Biochemist: A cysteine sits in the strand of Vibrionaceae pilin that this minibinder lies against. The pilin sequence is MNEWKKGLVLFSAMLSPLAMADWQVDVNFEIDRAGKHQRAQSSVSLIPGEETILFENSQQHGVLIGKAELLEVTADEVKISLLIQEQCSDGKWRTIMSPVVQAGLNAPTSIECANTQRDELASLKVEITSV

The starting binder is MKKNRRIEIEIEIYRKGEEVYVDVSVNETLSMRFIFPNEREFERNLDLAIAQALKLGLKELEEEEEQ

Computed backbone of the complex, before any changes:
Amino acid sequence: MNEWKKGLVLFSAMLSPLAMADWQVDVNFEIDRAGKHQRAQSSVSLIPGEETILFENSQQHGVLIGKAELLEVTADEVKISLLIQEQCSDGKWRTIMSPVVQAGLNAPTSIECANTQRDELASLKVEITSV
Amino acid sequence: MKKNRRIEIEIEIYRKGEEVYVDVSVNETLSMRFIFPNEREFERNLDLAIAQALKLGLKELEEEEEQ
């Protein structure tokens, strides 16, 4: 039995499926604070273990930034950490949402957070796809 | 004088069609809603949702004590 022939086939098969898997995250973020609305939408490719910027919206007196990182990856699901934060006019960063979701492919999850003390309603929709 | 304070977490889980809703309220100050597209996604995330709600409740308690 030719060990080299078997090894070449397995090696190619292992590289092809795993190396070609690209993870794309689609996010829609909305926040309503005291009647002011902000929206951000992004579709980006993720690299496991690397933090990726989803969006960065500069305003006259602040920055709204969204980030994501794949924490764990399997064949049919990922564990994703998201961070939505704003830089206030005093230069300090405030976290609006920092959810962790274990998502299957093509299975969008929505997360809403209402903060009564800030008159704030934030909404995040996250979907992972493989391209 | 600061009082001893319990963190009260109310969890409501219900379906709307195929979607599963998990509503979490923390001392009526903060509310989170997770909307999962189906039961499988709900089952994947239930432990994470509970852990995040507890973590949030502890953070809210600490912030109120700092005021």

Structural biologist: Every structure here, and every verdict on binding, is computed rather than measured. The binder's third strand pairs with pilin Ser110 to Thr116, while its helix covers Val100 to Gly104 and reaches Asp76 and Glu77. The binder ends at 67, so higher numbers are always pilin's.

Biochemist: Thr29 hydrogen-bonds to Thr116, Asn45 to Gln102's backbone, and Leu48 touches Lys79, Val100 and Val101. Weaker or stronger: the binder with T29V+N45F+L48W?

Structural biologist: Predicted to be far weaker, with no reliable pose. Two aromatics may crowd the helix face, though the substitutions can't be separated.

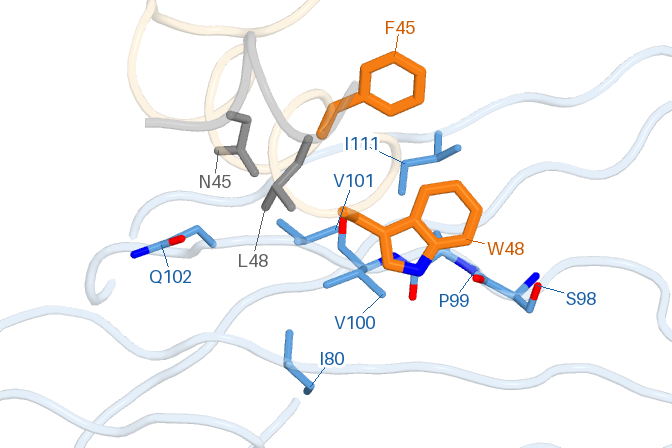
L48W and N45F, overlaid on the earlier pose near pilin Val100 to Gln102, with old side chains gray, new ones orange and pilin residues blue. The close-ups each come from a single predicted structure, whose polar contacts are dashed; some don't hold up in repeat predictions, and the text doesn't count them.

Biochemist: Leu30 touches Asn115, Phe36 Thr109, and Pro37 Ala107 and Pro108. Is L30H+F36M+P37E an upgrade over the incumbent, our best so far?

Structural biologist: No, a large predicted downgrade. His30 hydrogen-bonds to Asn115, but Met36 and Glu37 only graze pilin. The lost packing probably outweighs that bond.

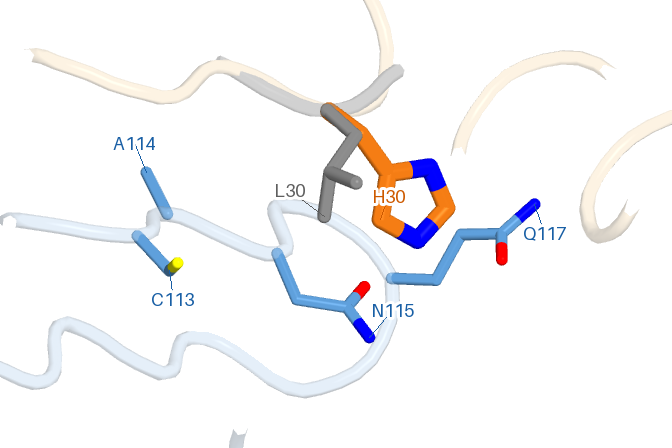
L30H beside pilin Asn115.

Biochemist: Phe34 rests on Ile111, and Ile35 pairs with Ser110. After F34V+I35Y, how well does this binder bind?

Structural biologist: Probably far less well; its placement becomes uncertain. Valine may be too small to cover Ile111.

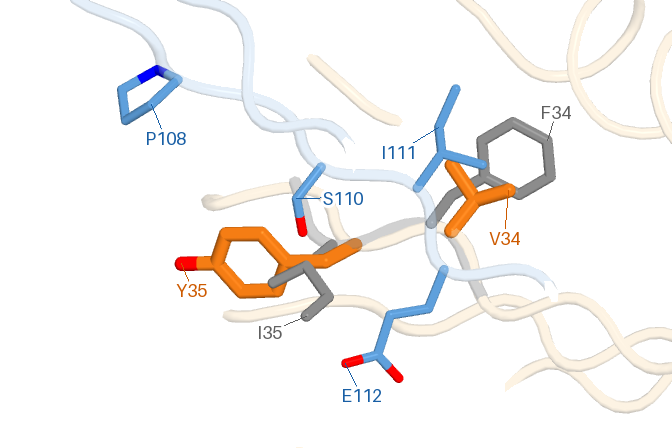
I35Y and F34V near pilin Ser110 and Ile111.

Biochemist: Glu41 hydrogen-bonds to Gly104's backbone and touches Ala107. With Phe34 changing again over Ile111, does F34I+E41R weaken binding?

Structural biologist: Yes, sharply, in the prediction. Ile34 still meets Ile111, and Arg41 trades the Gly104 bond for a Glu77 salt bridge and a bond to Gln102's backbone. These apparently don't replace what the originals supply.

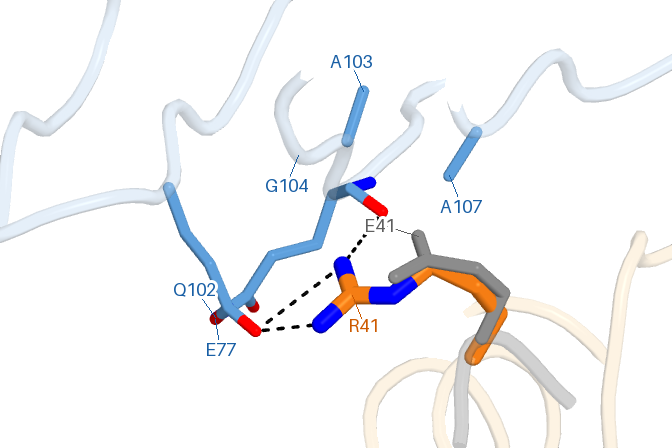
E41R near pilin Glu77, Gln102 and Gly104.

Biochemist: Arg33 pairs with Glu112, and Gln52 touches Val100 and bonds to its backbone. Would R33K+Q52V be a gain or a loss?

Structural biologist: A large predicted loss. Lys33 keeps the pairing, while Val52 shifts to Pro99 without the hydrogen bond. The contacts don't fully explain so large a drop.

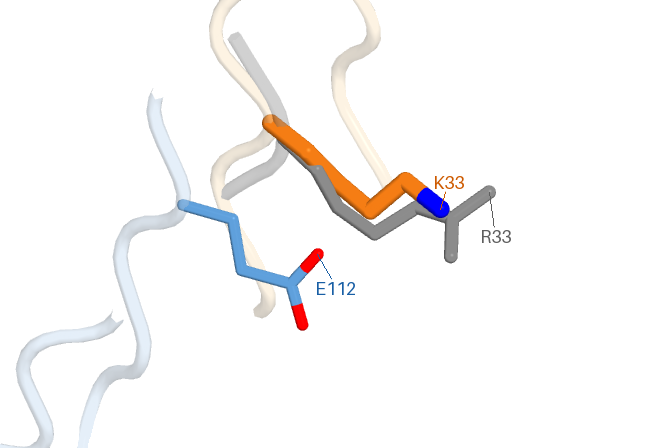
R33K beside pilin Glu112.

Biochemist: Arg33 lies against Glu112, Asn45 against Gln102. Weaker or stronger with R33M+N45R?

Structural biologist: Much weaker by prediction, with no dependable pose. Methionine removes a positive charge beside Glu112, and arginine may not fit where the compact asparagine does.

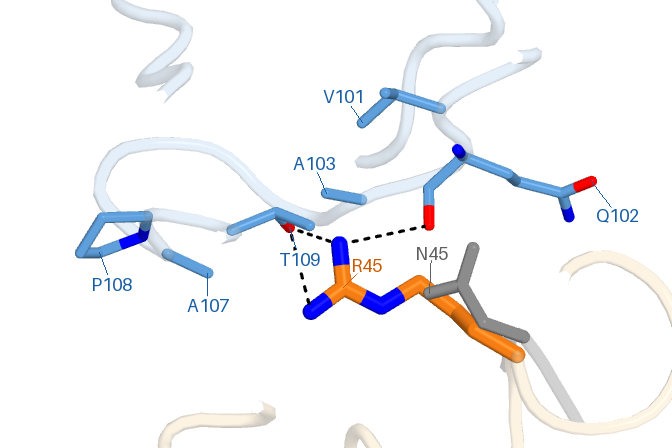
N45R near pilin Gln102 and Thr109.

Biochemist: Leu30 meets Asn115, and Leu48 meets Lys79 and both valines. Is L30M+L48Y an upgrade?

Structural biologist: No, a predicted downgrade. Met30 keeps its contact. Tyr48 hydrogen-bonds to Lys79 but loses Val101, and Glu60 picks up Asn115 and Arg118. Perhaps a flat ring suits the valines less than leucine does.

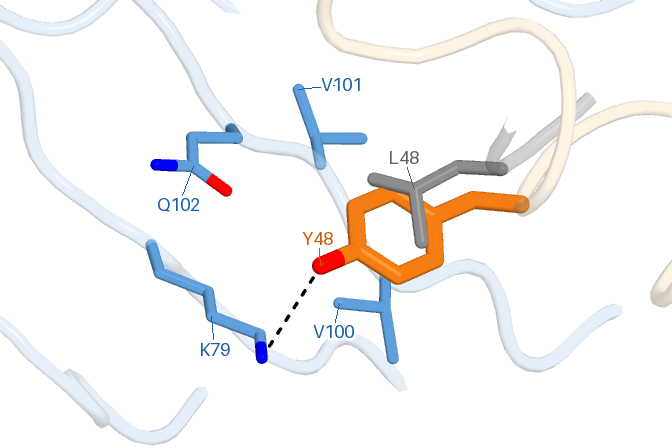
L48Y near pilin Lys79, Val100 and Val101.

Biochemist: Arg44 salt-bridges Glu77 and touches Gln102, while Phe34 and Phe36 cover Ile111 and Thr109. How does F34Y+F36G+R44L bind?

Structural biologist: Probably far less well, and no trustworthy pose emerges. Leucine can't form the salt bridge, and glycine removes a ring and may loosen the strand.

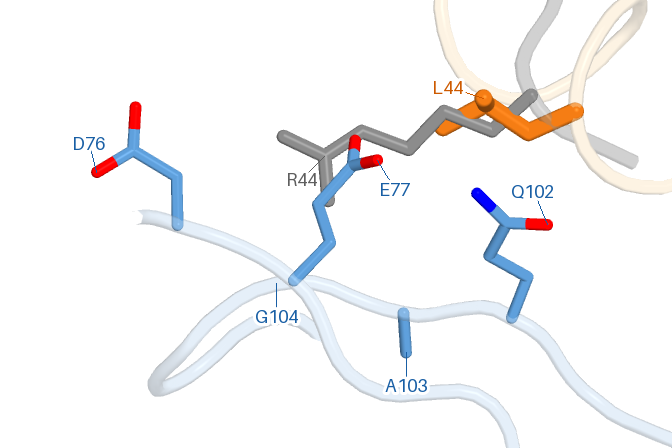
R44L near pilin Glu77 and Gln102.

Biochemist: Met32 only brushes Ile111 to Cys113. Changing it with Phe36, on Thr109, and Arg44, on Glu77, does M32E+F36Q+R44T weaken binding?

Structural biologist: Yes, severely, as modelled, leaving the pose unresolved. Putting a charge near the nonpolar Ile111 and removing Glu77's partner could both hurt.

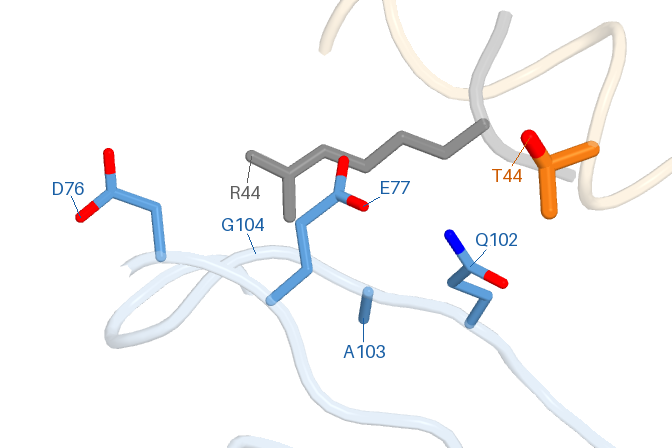
R44T near pilin Asp76 and Glu77.

Biochemist: Take Phe34 on Ile111 and Arg44 on Glu77 again. Is F34L+R44Y a gain or a loss?

Structural biologist: A large predicted loss, again without a settled pose. Losing either the ring at 34 or the charge at 44 could account for it.

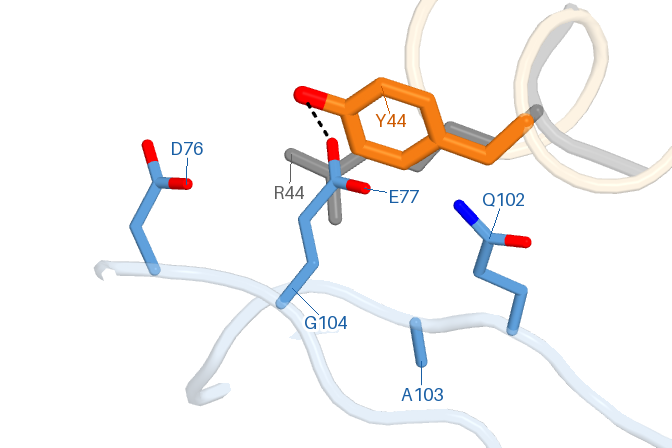
R44Y near pilin Glu77 and Gln102.

Biochemist: Arg44 holds Glu77 and Gln102, whereas Leu56 has no consistent pilin contact. Weaker or stronger with R44K+L56F?

Structural biologist: Predicted stronger, so this mutant becomes the incumbent. Lys44 preserves the salt bridge and the Gln102 contact, and Phe56 reaches Cys113. Met32 settles against Ile111, though Leu48 leaves Lys79. Added nonpolar contact with the charge retained is a plausible reason.

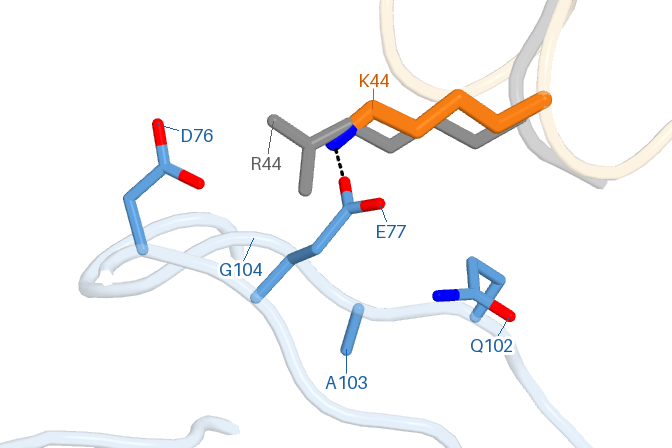
R44K near pilin Glu77 and Gln102.

Biochemist: In this incumbent, Gln52 touches Pro99 and bonds to Val100, while Glu60 bonds to Asn115 and salt-bridges Arg118. Is Q52N+E60I an upgrade?

Structural biologist: No, a predicted downgrade. Asn52 keeps the backbone bond, but Ile60 merely skims Asn115, and Arg40's bridge to Asp76 disappears. The missing polar contacts may be the cost.

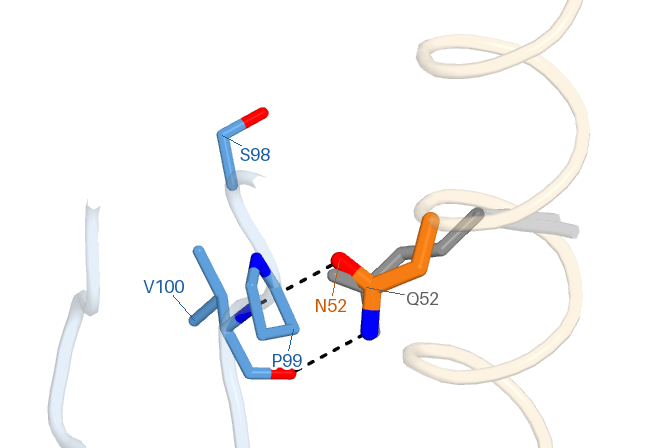
Q52N near pilin Pro99 and Val100.

Biochemist: Glu28, in a loop, makes no regular contact, Thr29 pairs with Thr116, and Glu64 grazes Gln117. After E28K+T29I+E64L, how well does it bind?

Structural biologist: Probably better, and these substitutions carry forward. Ile29 keeps the backbone bonds and adds Gln117, Leu64 lies against Gln117 and Arg118, and Lys28 just brushes Thr116. Nonpolar side chains against those long pilin residues may extend the interface.

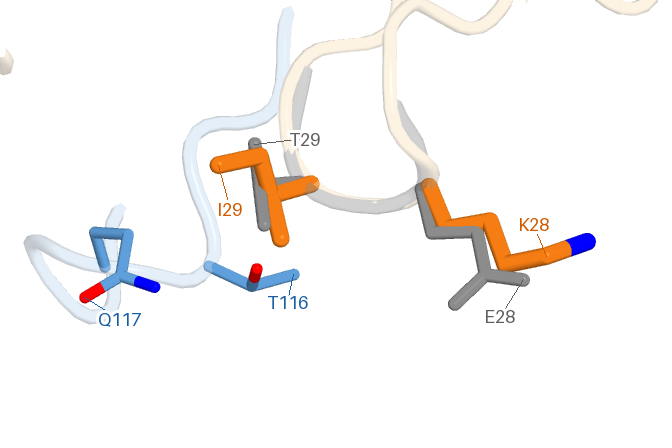
T29I and E28K near pilin Thr116 and Gln117.

Biochemist: Gln52 still holds Pro99 and Val100, and Gly57 has no stable contact. Does Q52S+G57L weaken binding?

Structural biologist: No, predicted binding looks about the same, and the incumbent stays. Ser52 touches Val100 without the hydrogen bond, Leu57 finds no partner, and Met32 and Phe34 reach Pro99. That bond seems dispensable here.

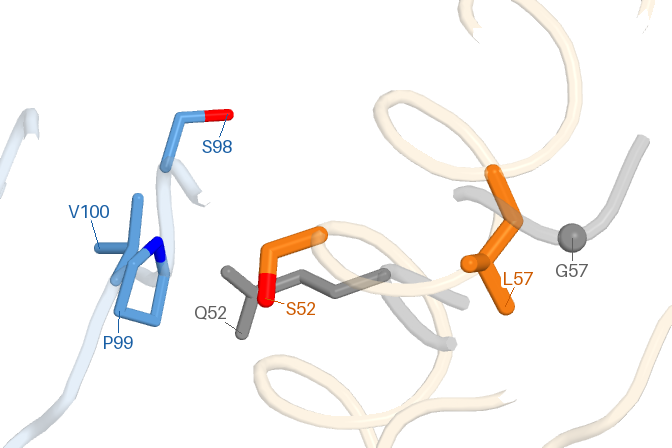
Q52S and G57L, with pilin Pro99 and Val100.

Biochemist: Phe34 covers Ile111, Gln52 bonds to Val100, and terminal Gln67 grazes Arg118. Would F34I+Q52N+Q67L be a gain or a loss?

Structural biologist: A large predicted loss. Ile34 and Asn52 keep those contacts, but Leu67 drifts free, Phe36 leaves Thr109, and Glu41 nears the like-charged Glu77. Removing the ring may unsettle its neighbors.

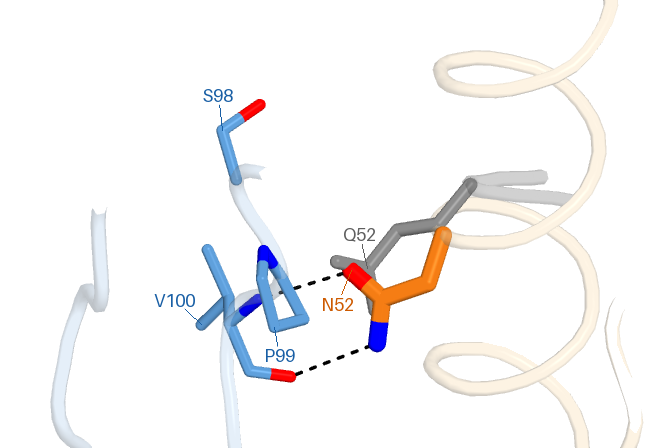
Q52N beside pilin Ser98 to Val100.

Biochemist: Ser31 pairs with Ala114, Lys44 bridges Glu77, and Leu48 touches Val100. Weaker or stronger with S31Y+K44S+L48F?

Structural biologist: Predicted weaker. Tyr31 keeps the pairing and Phe48 spans Val100 to Gln102, but Ser44 only hydrogen-bonds to Glu77, and Ile29 loses Thr116 and Gln117. Arg40 now bridges Glu77, apparently without fully compensating.

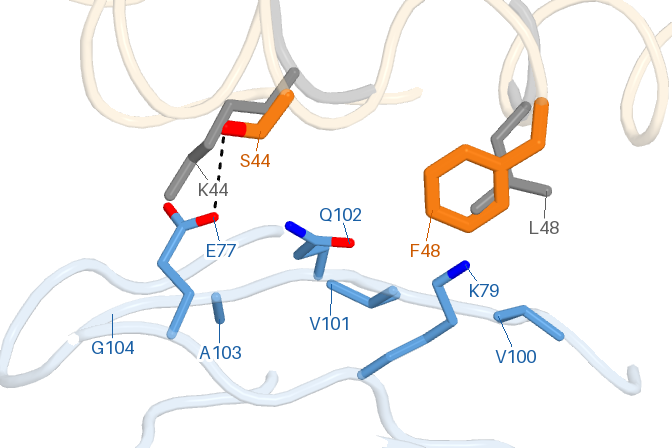
L48F and K44S near pilin Glu77 and Val100 to Gln102.

Biochemist: Ile35 pairs with Ser110, and Glu41 bonds to Gly104. Is I35Y+E41L an upgrade?

Structural biologist: No, a predicted downgrade. Tyr35 stays paired and touches Thr109, Leu41 meets Ala103, and Met32 loses Ile111. Leucine's side chain cannot bond to Gly104, which may matter.

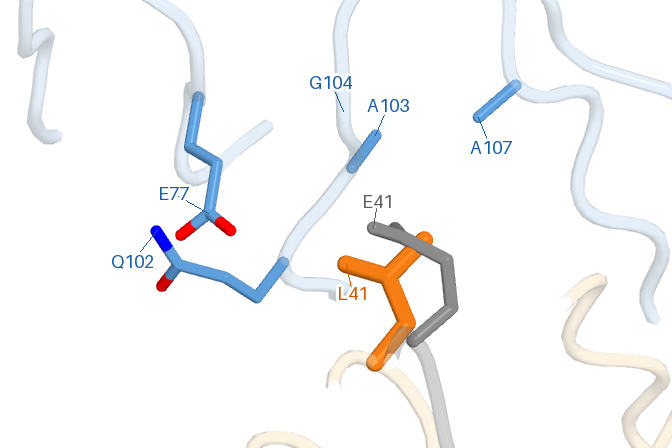
E41L near pilin Ala103 and Gly104.

Biochemist: Which design is best overall?

Structural biologist: The one carrying E28K+T29I+R44K+L56F+E64L, predicted to bind far better than the start, with a confidently modelled interface: MKKNRRIEIEIEIYRKGEEVYVDVSVNKILSMRFIFPNEREFEKNLDLAIAQALKFGLKELEELEEQ

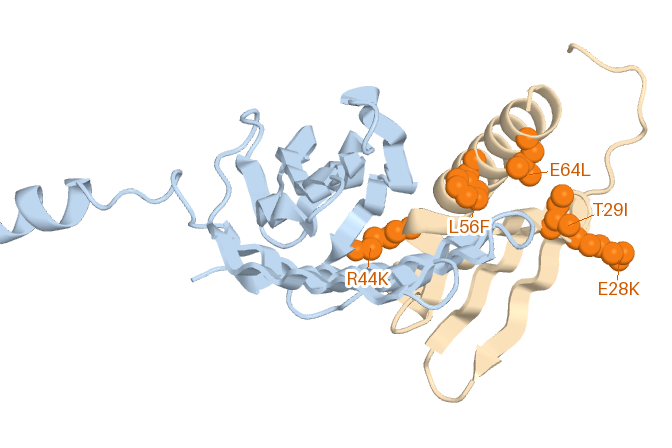
The final complex, with pilin pale blue, the binder pale orange and the changed side chains as orange spheres.

Biochemist: So what does this pilin want from a binder?

Structural biologist: The predictions favor a strand whose backbone pairs at 29, 31, 33 and 35 with Thr116, Ala114, Glu112 and Ser110. They favor Met32 and Phe34 over Ile111, Phe36 over Thr109, and Arg33 beside Glu112. On the helix, they favor a positive charge at 44 for Glu77, Glu41 and Asn45 for backbone bonds to Gly104 and Gln102, leucine at 48, and Glu60 by Asn115. Position 52 can tolerate serine. Both improvements add nonpolar contact, Phe56 at Cys113 and then Ile29 and Leu64 around Gln117.

They argue against replacing Phe34 or Phe36, neutralizing 44, or putting aromatics at 48. Since every mutant combines substitutions, each preference remains an inference.